Target, riboflavin kinase: MSQTHYQNQFKDILGSGAWPGTLNVDLYGDNLSNYRGLRVLAGLEEGEGVEGAVPIRIQGFERSGRSFGGATAFKAEISRGGDDWVPCAILIPDLTRHTRTAEVISSSFLREALPCEDGDEVTIRLI

Starting minibinder, 84 residues: PPNENYLYRDPNGGMIYDLGDERDFQSFITVMLISFYASSEDELSDEEIERVFNAAYALMDAFDNRDPEIGEYADAFVRAVRGQ

This is the structural model for those sequences.
Amino acid sequence: MSQTHYQNQFKDILGSGAWPGTLNVDLYGDNLSNYRGLRVLAGLEEGEGVEGAVPIRIQGFERSGRSFGGATAFKAEISRGGDDWVPCAILIPDLTRHTRTAEVISSSFLREALPCEDGDEVTIRLI
Amino acid sequence: PPNENYLYRDPNGGMIYDLGDERDFQSFITVMLISFYASSEDELSDEEIERVFNAAYALMDAFDNRDPEIGEYADAFVRAVRGQ
């Protein structure tokens, strides 16, 4: 069981524990191109990655004879604008079918912390 | 087009998963389990972990059986992940 490893990984990435769930961010233009590069680094597409991006492996595991898949994480920060950046990570599950939507995990409930609603624009930057 | 009985949206998330599709199903479970393990700064109790995985196993059985009530199993799993 790698429970303690997951908690330690996300403490290192986020500075604290995560809110249980993700914010899903639809991507357009250059942001979509950059996300495709992250998918390349995660092993899901062929092509050019993103220069300077550091993939963090979140390992899959087995429990009681059942397999659970892994993901690739990228440290990031997210903002509604201005200088208010919230630590987060982009998660790309190994089996994801989503190519135009990023899943974002954070120690904050981002809908309240930013704040934001569906359709609002946010900025994500890799760190 | 996906069967509407298998479309699931986390009430507090935004992404819709096709729980009739194996890749979407596995991705949903993966994201929720990662968020569960990442959700607490304190050590998770054996009881909390057991409740979450029991809900995950029930959801996996619903997938294997193509249970049209899979959305109820997914709701129970999400509640378990969030301690609800």

The binder's first helix lies across a hydrophobic patch formed by target Phe10, Ile58 and Leu91. Its second helix meets target Arg63, Arg66 and Phe68, while a loop before the first helix reaches target Asn24, His98 and Glu103. All structures and binding outcomes here are computed predictions, and none is measured.

## Design 1

Problem: Binder Tyr37, on the first helix, rests against target Gln3 and Tyr6. In the binder's loops, Leu44 hydrogen-bonds through its backbone to target Gln3, and Glu69 has no lasting contact. Is Y37F + L44P + E69R predicted to hurt binding?

Solution: No, it is essentially neutral, and the starting design stays. Binder Phe37 keeps both neighbours and adds target Gln7, which binder Pro44 only grazes. The tyrosine hydroxyl seems dispensable.

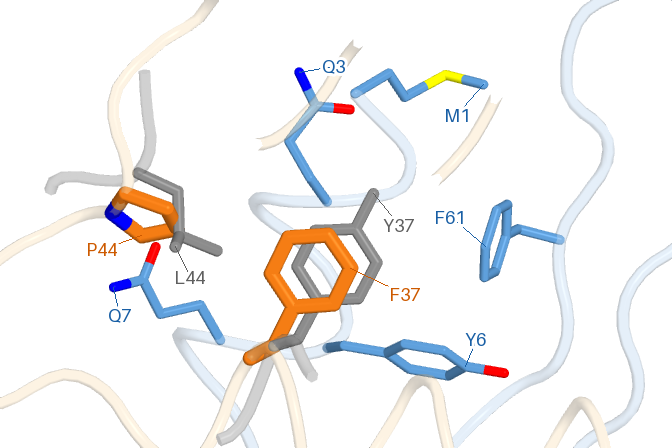
Y37F + L44P near target Gln3, Tyr6 and Gln7, with old side chains gray, new ones orange and target residues blue. In every panel, a dashed line is a polar contact in that particular model; some don't hold up in repeat predictions, and the text doesn't count them.

## Design 2

Problem: The binder's loop residue Glu41 touches target Ser16, and its Glu43 grazes target Gln3 and Gln7. Third-helix Arg82 lies against target Trp19 and Pro20, bonding to the latter's backbone. What is the predicted binding outcome of E41L + E43V + R82Q?

Solution: No meaningful shift, so nothing is kept. Binder Leu41 touches target Ser16 and Gly17, binder Val43 sits free, and binder Gln82 retains only target Pro20. The lost contacts may matter little, or be offset by the leucine.

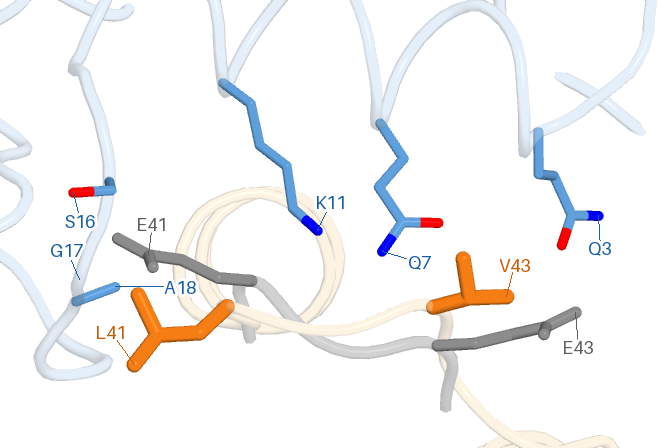
E41L + E43V near target Gln7, Ser16 and Gly17.

## Design 3

Problem: Binder Ile34, on the first helix, sits against target Phe10, Ile58 and Leu91. Binder Glu41 touches target Ser16, and binder Glu43 skims target Gln3 and Gln7. With I34V + E41G + E43P, would you expect a stronger or weaker binder?

Solution: Stronger, by prediction, and all three swaps carry forward. Binder Val34 keeps the same partners with one carbon fewer, while binder Gly41 and Pro43 hardly meet the target. Valine may fit the patch better, or glycine and proline may suit the loop's turn.

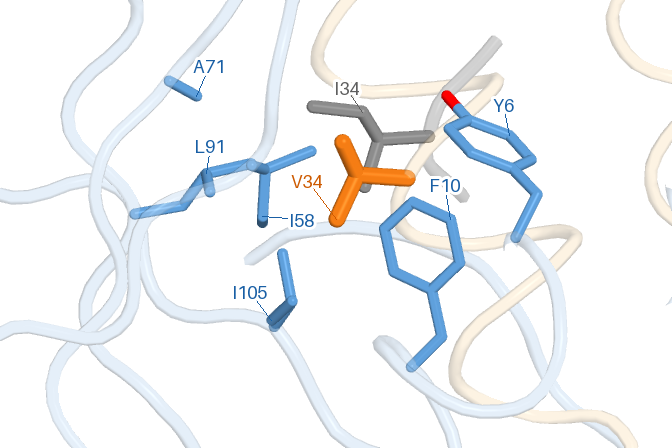
I34V among target Phe10, Ile58 and Leu91.

## Design 4

Problem: Binder Val34 occupies the hydrophobic patch, and second-helix Phe53 meets target Phe61, Arg63 and Phe68. Binder Ile16 and Pro43 graze target Asn24 and Gln7, respectively. Does I16V + V34W + P43R + F53L bring stronger predicted binding than the best design so far?

Solution: No, predicted binding weakens greatly, and the swaps are dropped. No reliable complex emerges, so new contacts cannot be read. Tryptophan may be too bulky for the patch.

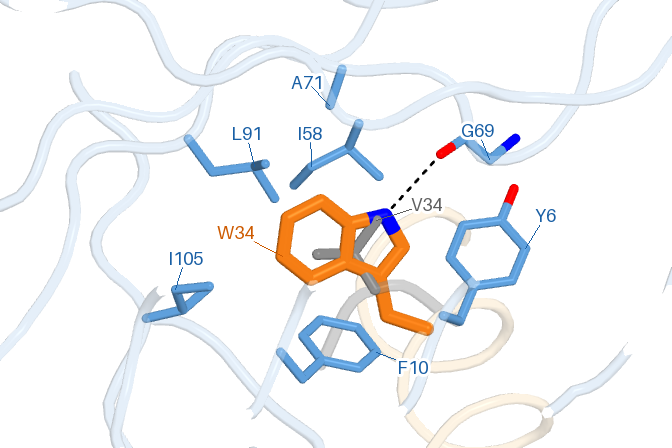
V34W with target Phe10, Ile58 and Leu91.

## Design 5

Problem: The binder's loop residue Met15 lies across target Asn24, His98, Thr101 and Glu103. On its first helix, Thr30 bonds to target Gly69, and Ser39 meets target Gly17, Pro20 and Ser107. Binder Ser40 skims target Gly15 and Gly17. Tell me whether M15F + T30S + S39K + S40Q leaves predicted binding better or worse.

Solution: Worse, so none is kept. Binder Phe15 loses target Thr101, and binder Lys39 trades its neighbours for a backbone bond to target Gln7. Binder Ser30 keeps its bond, and binder Gln40 gains one to target Ser16. Poorer fit at 15 and 39 plausibly outweighs that gain.

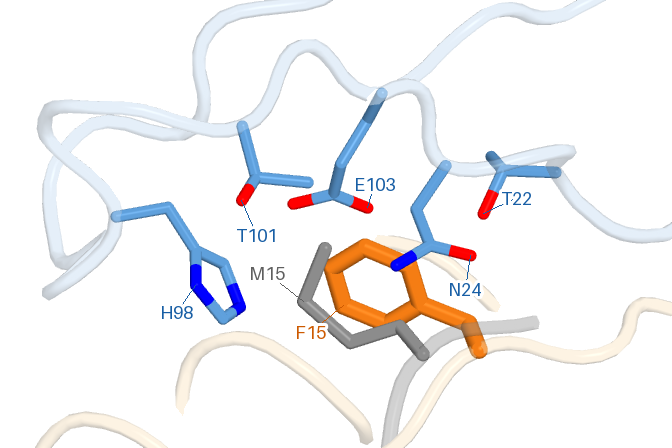
M15F beside target Asn24, His98, Thr101 and Glu103.

## Design 6

Problem: In the binder's opening loop, Asn5 has no lasting contact and Ile16 grazes target Asn24. Binder Tyr37 now meets target Tyr6, Gln7 and Phe10. Is N5A + I16L + Y37F predicted to hurt binding?

Solution: No, it is predicted to help, and this becomes the best design so far. Binder Phe37 keeps the same partners, binder Leu16 brushes target His98, and binder Ala5 stays free. A less polar ring may suit those aromatic neighbours, but Y37F also appears in the neutral Design 1, and the contacts do not settle the cause.

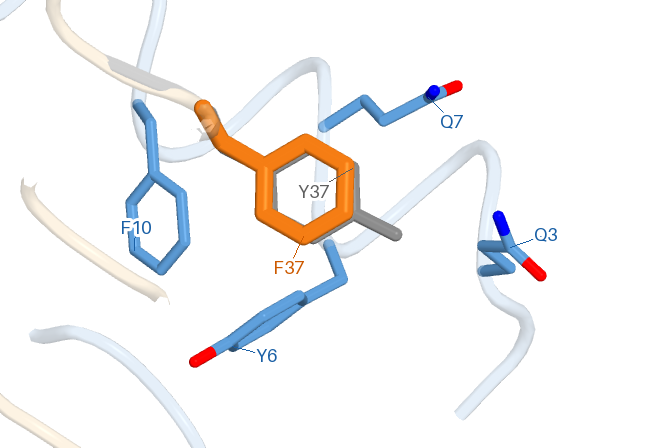
Y37F beside target Tyr6, Gln7 and Phe10.

## Design 7

Problem: The binder's loop residue Gly14 skims the target strand around Thr22. Binder Val34 fills the hydrophobic patch, and second-helix Met60 rests on target Arg66 and Phe68. What is the predicted binding outcome of G14N + V34I + M60E?

Solution: A large reduction, and the swaps are discarded. Binder Ile34 adds target Tyr6, and binder Glu60 forms a salt bridge with target Arg66. However, the binder shifts, its Asn14 finds no partner, and its Asn12 leaves target Trp19 and Phe109. Extra bulk at 14 or 34 may displace it.

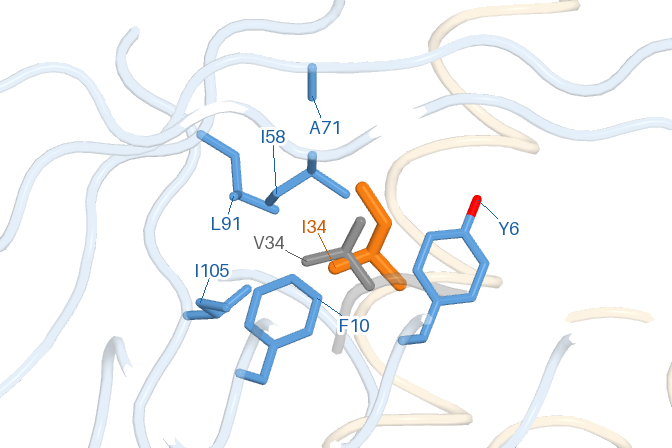
V34I among target Tyr6, Phe10, Ile58 and Leu91.

## Design 8

Problem: The binder's loop residue Asp21 forms a salt bridge with target Arg97. On its first helix, Leu33 touches target Phe68 and Val34 fills the patch. With D21I + L33V + V34I, would you expect a stronger or weaker binder?

Solution: Much weaker, by prediction, so nothing carries forward. Binder Ile21 loses contact, and the binder shifts so that its Val33 and Ile34 meet target Phe61, leaving target Phe68 and Leu91, respectively. The lost charge pair and altered helix packing probably both contribute.

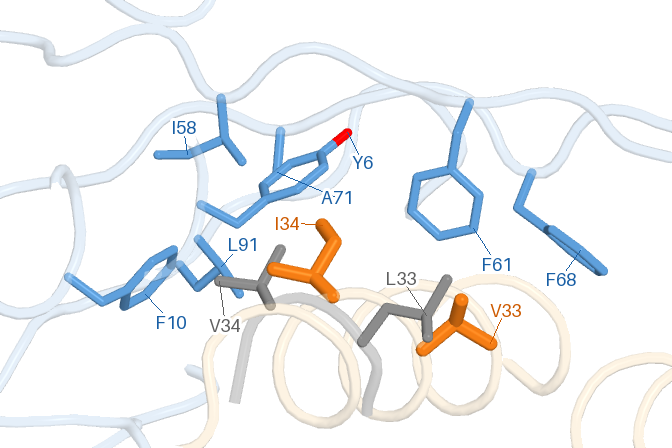
L33V + V34I near target Phe61, Phe68 and Leu91.

## Design 9

Problem: Binder Arg23, on the first helix, bonds to the backbone of target Leu95 and Thr96. Binder Phe37 meets target Tyr6, Gln7 and Phe10, and second-helix Ile49 touches target Gln3. Does R23N + F37Y + I49T bring stronger predicted binding?

Solution: No, predicted binding weakens, and the swaps are dropped. Binder Asn23 loses those bonds, and binder Asp21 loses its salt bridge. Binder Tyr37 exchanges target Phe10 for Gln3, which binder Thr49 still touches. Asparagine is probably too short to do the arginine's job.

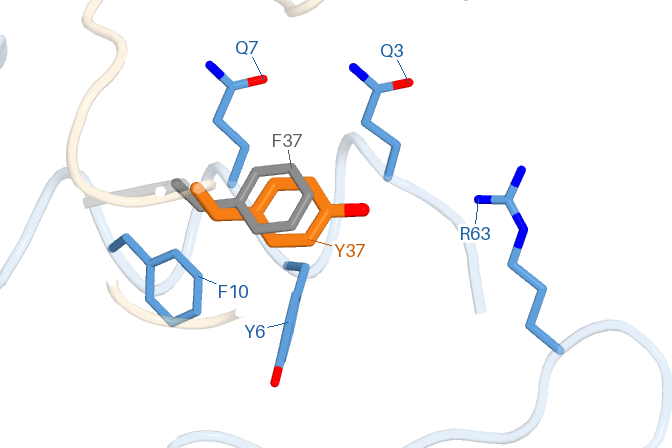
F37Y beside target Gln3, Tyr6, Gln7 and Phe10.

## Design 10

Problem: Binder Ser27, on the first helix, bonds to the backbone of target Leu95 and Thr96. Binder Met15 covers the surface around target Thr101, and binder Ser39 meets target Gly17, Pro20 and Ser107. Tell me whether M15I + S27V + S39N leaves predicted binding better or worse.

Solution: Worse, and the best design so far stands. Binder Val27 still touches the target loop but has no hydroxyl to bond with it. Binder Ile15 misses target Thr101, and binder Asn39 retains only target Gly17. Any of these losses could matter.

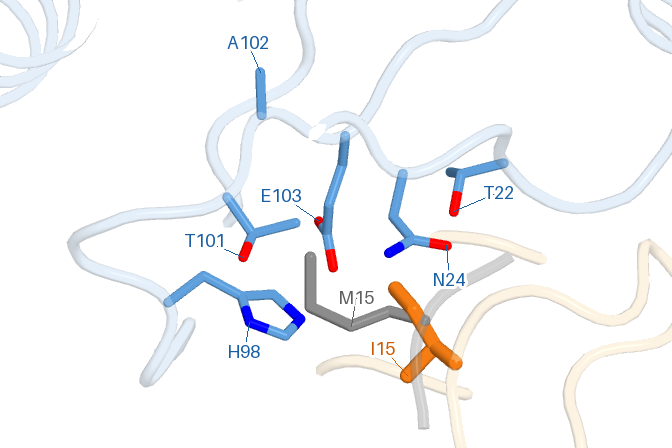
M15I beside target Asn24, His98, Thr101 and Glu103.

## Design 11

Problem: The binder's loop residue Gly13 grazes target Thr22 and Arg111, and its Met15 reaches target His98 and Thr101. Binder Leu33 and Ile49 touch target Phe68 and Gln3, respectively. Is G13A + M15I + L33V + I49D predicted to hurt binding?

Solution: Yes, predicted binding suffers, and none is kept. Binder Asp49 gains a salt bridge with target Arg63, binder Val33 adds target Phe61, and binder Ala13 remains peripheral. Binder Ile15 loses target His98 and Thr101, suggesting that a branched chain lacks methionine's reach.

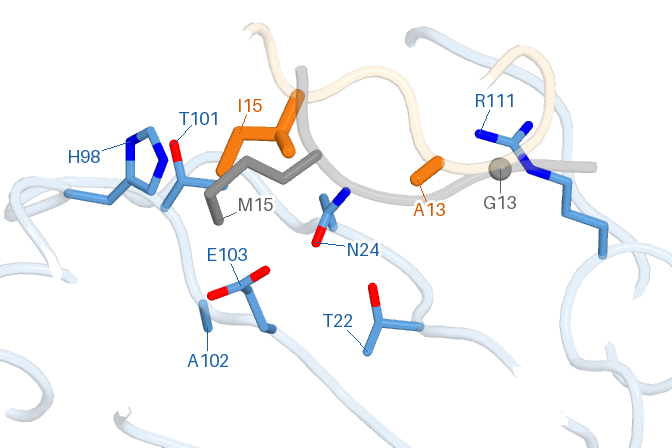
G13A + M15I near target Thr22, Asn24, His98 and Arg111.

## Design 12

Problem: Binder Ser35, on the first helix, touches target Pro20 and bonds to the backbone of target Gly21. Second-helix Asp64 pairs with target Arg66. Binder Leu44 grazes target Gln7, and binder Glu69 is free. What is the predicted binding outcome of S35A + L44P + D64E + E69R?

Solution: An improvement, and all four swaps carry forward. Binder Ala35 keeps target Pro20 but loses the hydrogen bond, binder Glu64 loses the salt bridge, and binder Pro44 and Arg69 add no contact. Binder Met15 gains a backbone bond to target Glu103. Alanine may stabilize the helix, but the contacts do not clearly explain the gain.

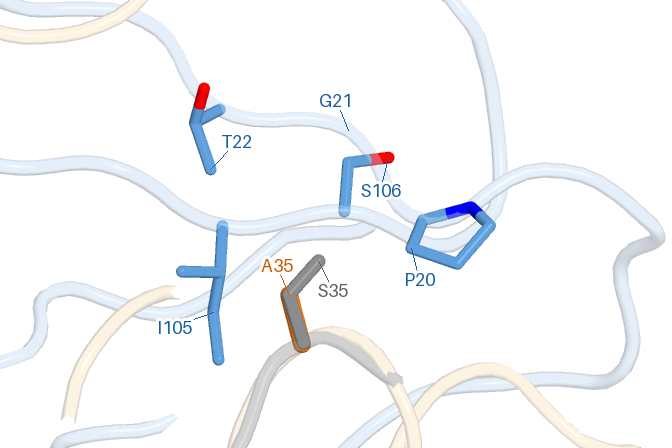
S35A beside target Pro20 and Gly21.

## Design 13

Problem: Binder Met15 spans the surface from target Asn24 to Glu103, and binder Phe37 meets target Tyr6, Gln7 and Phe10. On the binder's second helix, Tyr57 bonds to target Arg63 and Ser64, while Asp61 pairs with target Arg66. With M15V + F37A + Y57F + D61A, would you expect a stronger or weaker binder?

Solution: Far weaker, by prediction, so the swaps are dropped. Binder Val15 keeps only target Asn24, binder Phe57 keeps only target Arg63, and binder Ala61 loses contact. Binder Ala37 retains its neighbours with less surface to offer. Trimming several anchors together is the likely cost.

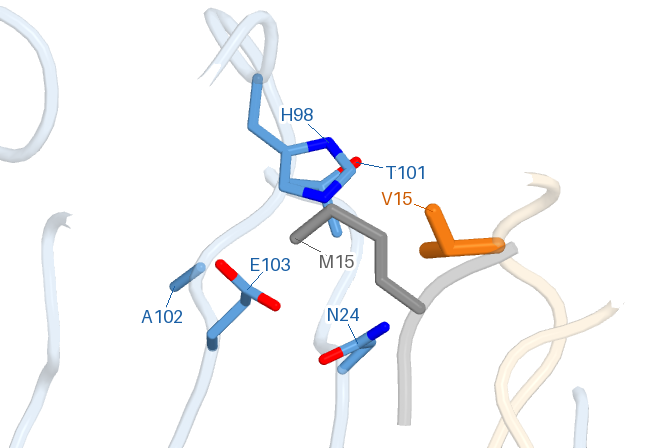
M15V beside target Asn24, His98 and Glu103.

## Design 14

Problem: Binder Val34 and Phe37 both meet target Phe10, while binder Tyr57 lies against target Arg63, Ser64, Arg66 and Phe68. Does V34F + F37K + Y57W bring stronger predicted binding than the best design so far?

Solution: No, predicted binding weakens sharply, and nothing is kept. The binder's placement is too uncertain to assign contacts. Larger rings may crowd the interface, and lysine brings charge to a largely aromatic surface.

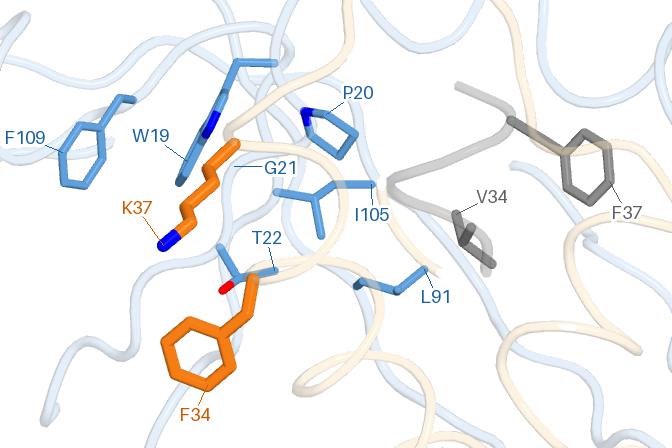
V34F + F37K, with the variant laid onto the earlier design's pose, near target Trp19, Pro20 and Leu91.

## Design 15

Problem: Binder Gly14 bonds through its backbone to target Thr22, and binder Ser39 bonds to the backbone of target Ser106. Binder Gly41 and second-helix Ala56 graze target Gly17 and Phe68, respectively. Tell me whether G14W + S39E + G41V + A56W leaves predicted binding better or worse.

Solution: Far worse, and the swaps are discarded. There is no dependable arrangement to inspect. Each swap enlarges a small residue near the target, so crowding is a reasonable guess.

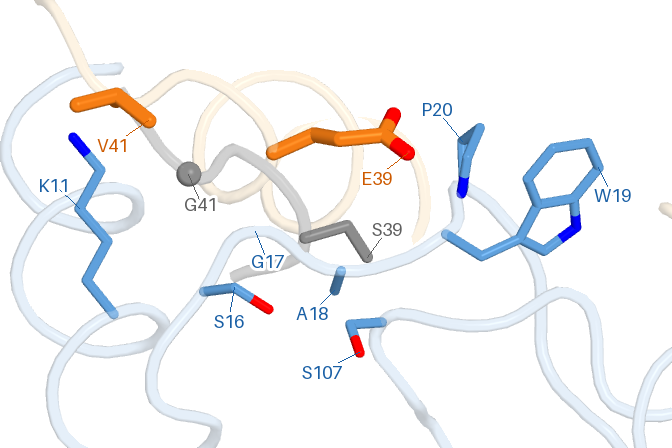
S39E + G41V with target Gly17, Pro20 and Ser107.

## Design 16

Problem: Binder Asp21 pairs with target Arg97. Along the binder's first helix, Gln26 touches target Leu95, Met32 grazes target Thr22, and Leu33 rests on target Phe68. Is D21G + Q26M + M32F + L33M predicted to hurt binding?

Solution: Yes, predicted binding suffers greatly, so none is kept. Binder Gly21 loses the salt bridge, binder Phe32 and Met33 only brush the target, and binder Met26 keeps target Leu95. Backbone bonds from binder Gly14 and Met15 also vanish, suggesting that the disturbance spreads along the loop.

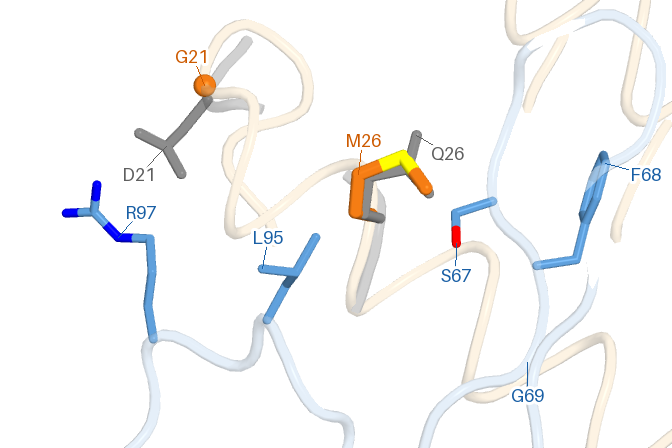
D21G + Q26M near target Leu95 and Arg97.

## Design 17

Problem: Binder Met15 covers target Asn24, His98, Thr101, Ala102 and Glu103. Binder Ala35 touches target Pro20, and binder Pro43 skims target Gln7. What is the predicted binding outcome of M15Q + A35S + P43E?

Solution: A reduction, and the swaps are dropped. Binder Gln15 bonds to target His98 but leaves target Thr101 and Ala102. Binder Ser35 keeps target Pro20, and binder Glu43 pairs with target Lys11. The new polar contacts apparently fail to repay the lost packing.

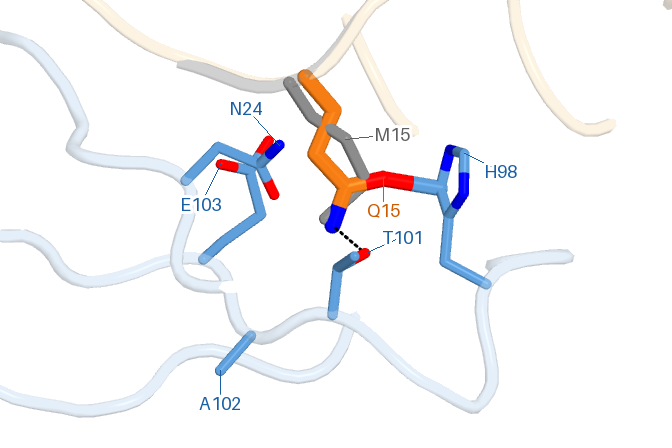
M15Q beside target His98, Thr101 and Ala102.

## Design 18

Problem: Binder Leu16 grazes target His98, binder Phe37 meets target Tyr6, Gln7 and Phe10, and binder Met60 rests on target Arg66 and Phe68. With L16K + F37M + M60D, would you expect a stronger or weaker binder?

Solution: Much weaker, by prediction, so nothing carries forward. Binder Asp60 pairs with target Arg66 but leaves target Phe68, and binder Met37 leaves target Phe10. Binder Lys16 skims target Asn24, while neighbouring Met15 loses much of its packing. Again, a salt bridge seems poor compensation for hydrophobic contact.

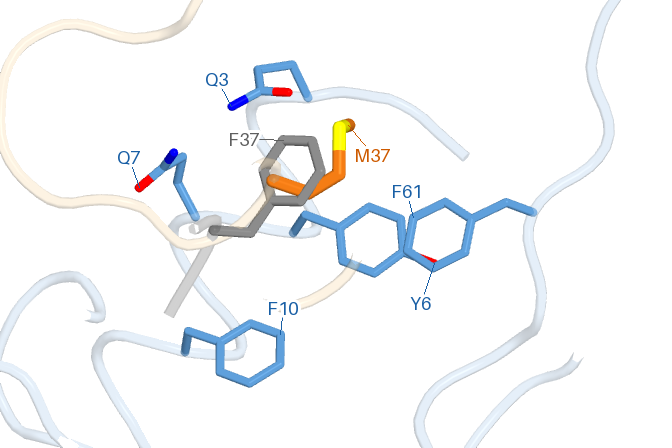
F37M beside target Gln3, Tyr6, Gln7 and Phe10.

## Design 19

Problem: The binder's loop residue Arg9 bonds to target Asn24 and pairs with target Asp118. Binder Met15 covers the surface around target Thr101, binder Phe37 meets target Phe10, and binder Arg82 holds target Trp19 and Pro20. Does R9Y + M15L + F37L + R82Q bring stronger predicted binding?

Solution: No, predicted binding weakens greatly, and the swaps are discarded. Binder Tyr9 and Leu15 have no lasting contact, and binder Gln82 only grazes target Pro20. Binder Leu37 keeps its partners, so release of the opening loop is the likelier cause.

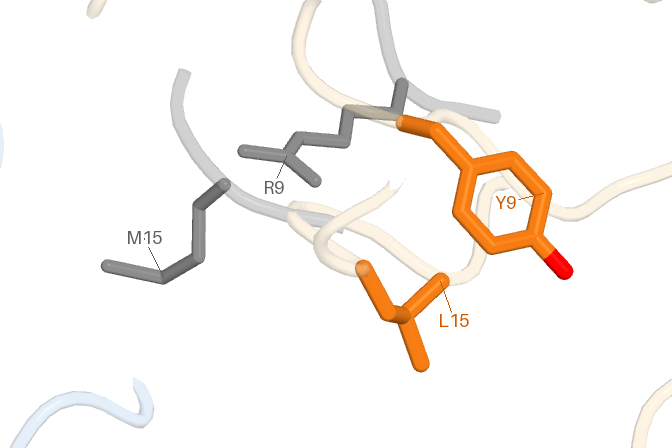
R9Y + M15L, with the old binder laid onto the new pose and no target residue close enough to draw.

## What this target wants

Design 12 is the best overall, with far better predicted binding than the start and a confidently modelled interface. It carries N5A + I16L + I34V + S35A + Y37F + E41G + E43P + L44P + D64E + E69R.

Final sequence: PPNEAYLYRDPNGGMLYDLGDERDFQSFITVMLVAFFASSGDPPSDEEIERVFNAAYALMDAFENRDPRIGEYADAFVRAVRGQ

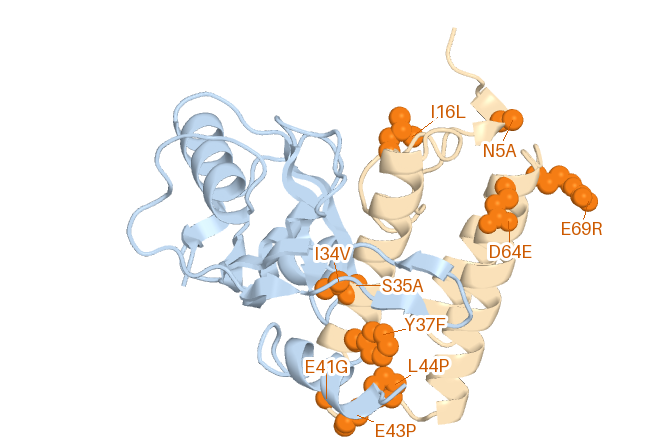
The final complex, with the target pale blue, the binder pale orange and side chains that differ from the start as orange spheres.

Because the swaps come in groups, preferences at single positions are inferences. On the binder's first helix, the predictions favor compact Val34 against target Phe10, Ile58 and Leu91, aromatic Phe37 beside target Tyr6, and small residues at 35 and 39. In its opening loop they favor Gly14 and the long, flexible Met15, whose every replacement appears in a design with weaker predicted binding.

The favored polar contacts run from binder Arg23 and Ser27 to the backbone of target Leu95 and Thr96, and from binder Tyr57 to target Arg63 and Ser64. Binder Arg9, Asp21 and Asp61 pair with target Asp118, Arg97 and Arg66, respectively. Hydrophobic binder residues Leu33, Phe53 and Met60 cover target Phe68.

The predictions favor avoiding anything larger than valine at binder position 34, an acid at 60, and loss of the acid at 21. They also favor keeping close packing over trading it for a new salt bridge.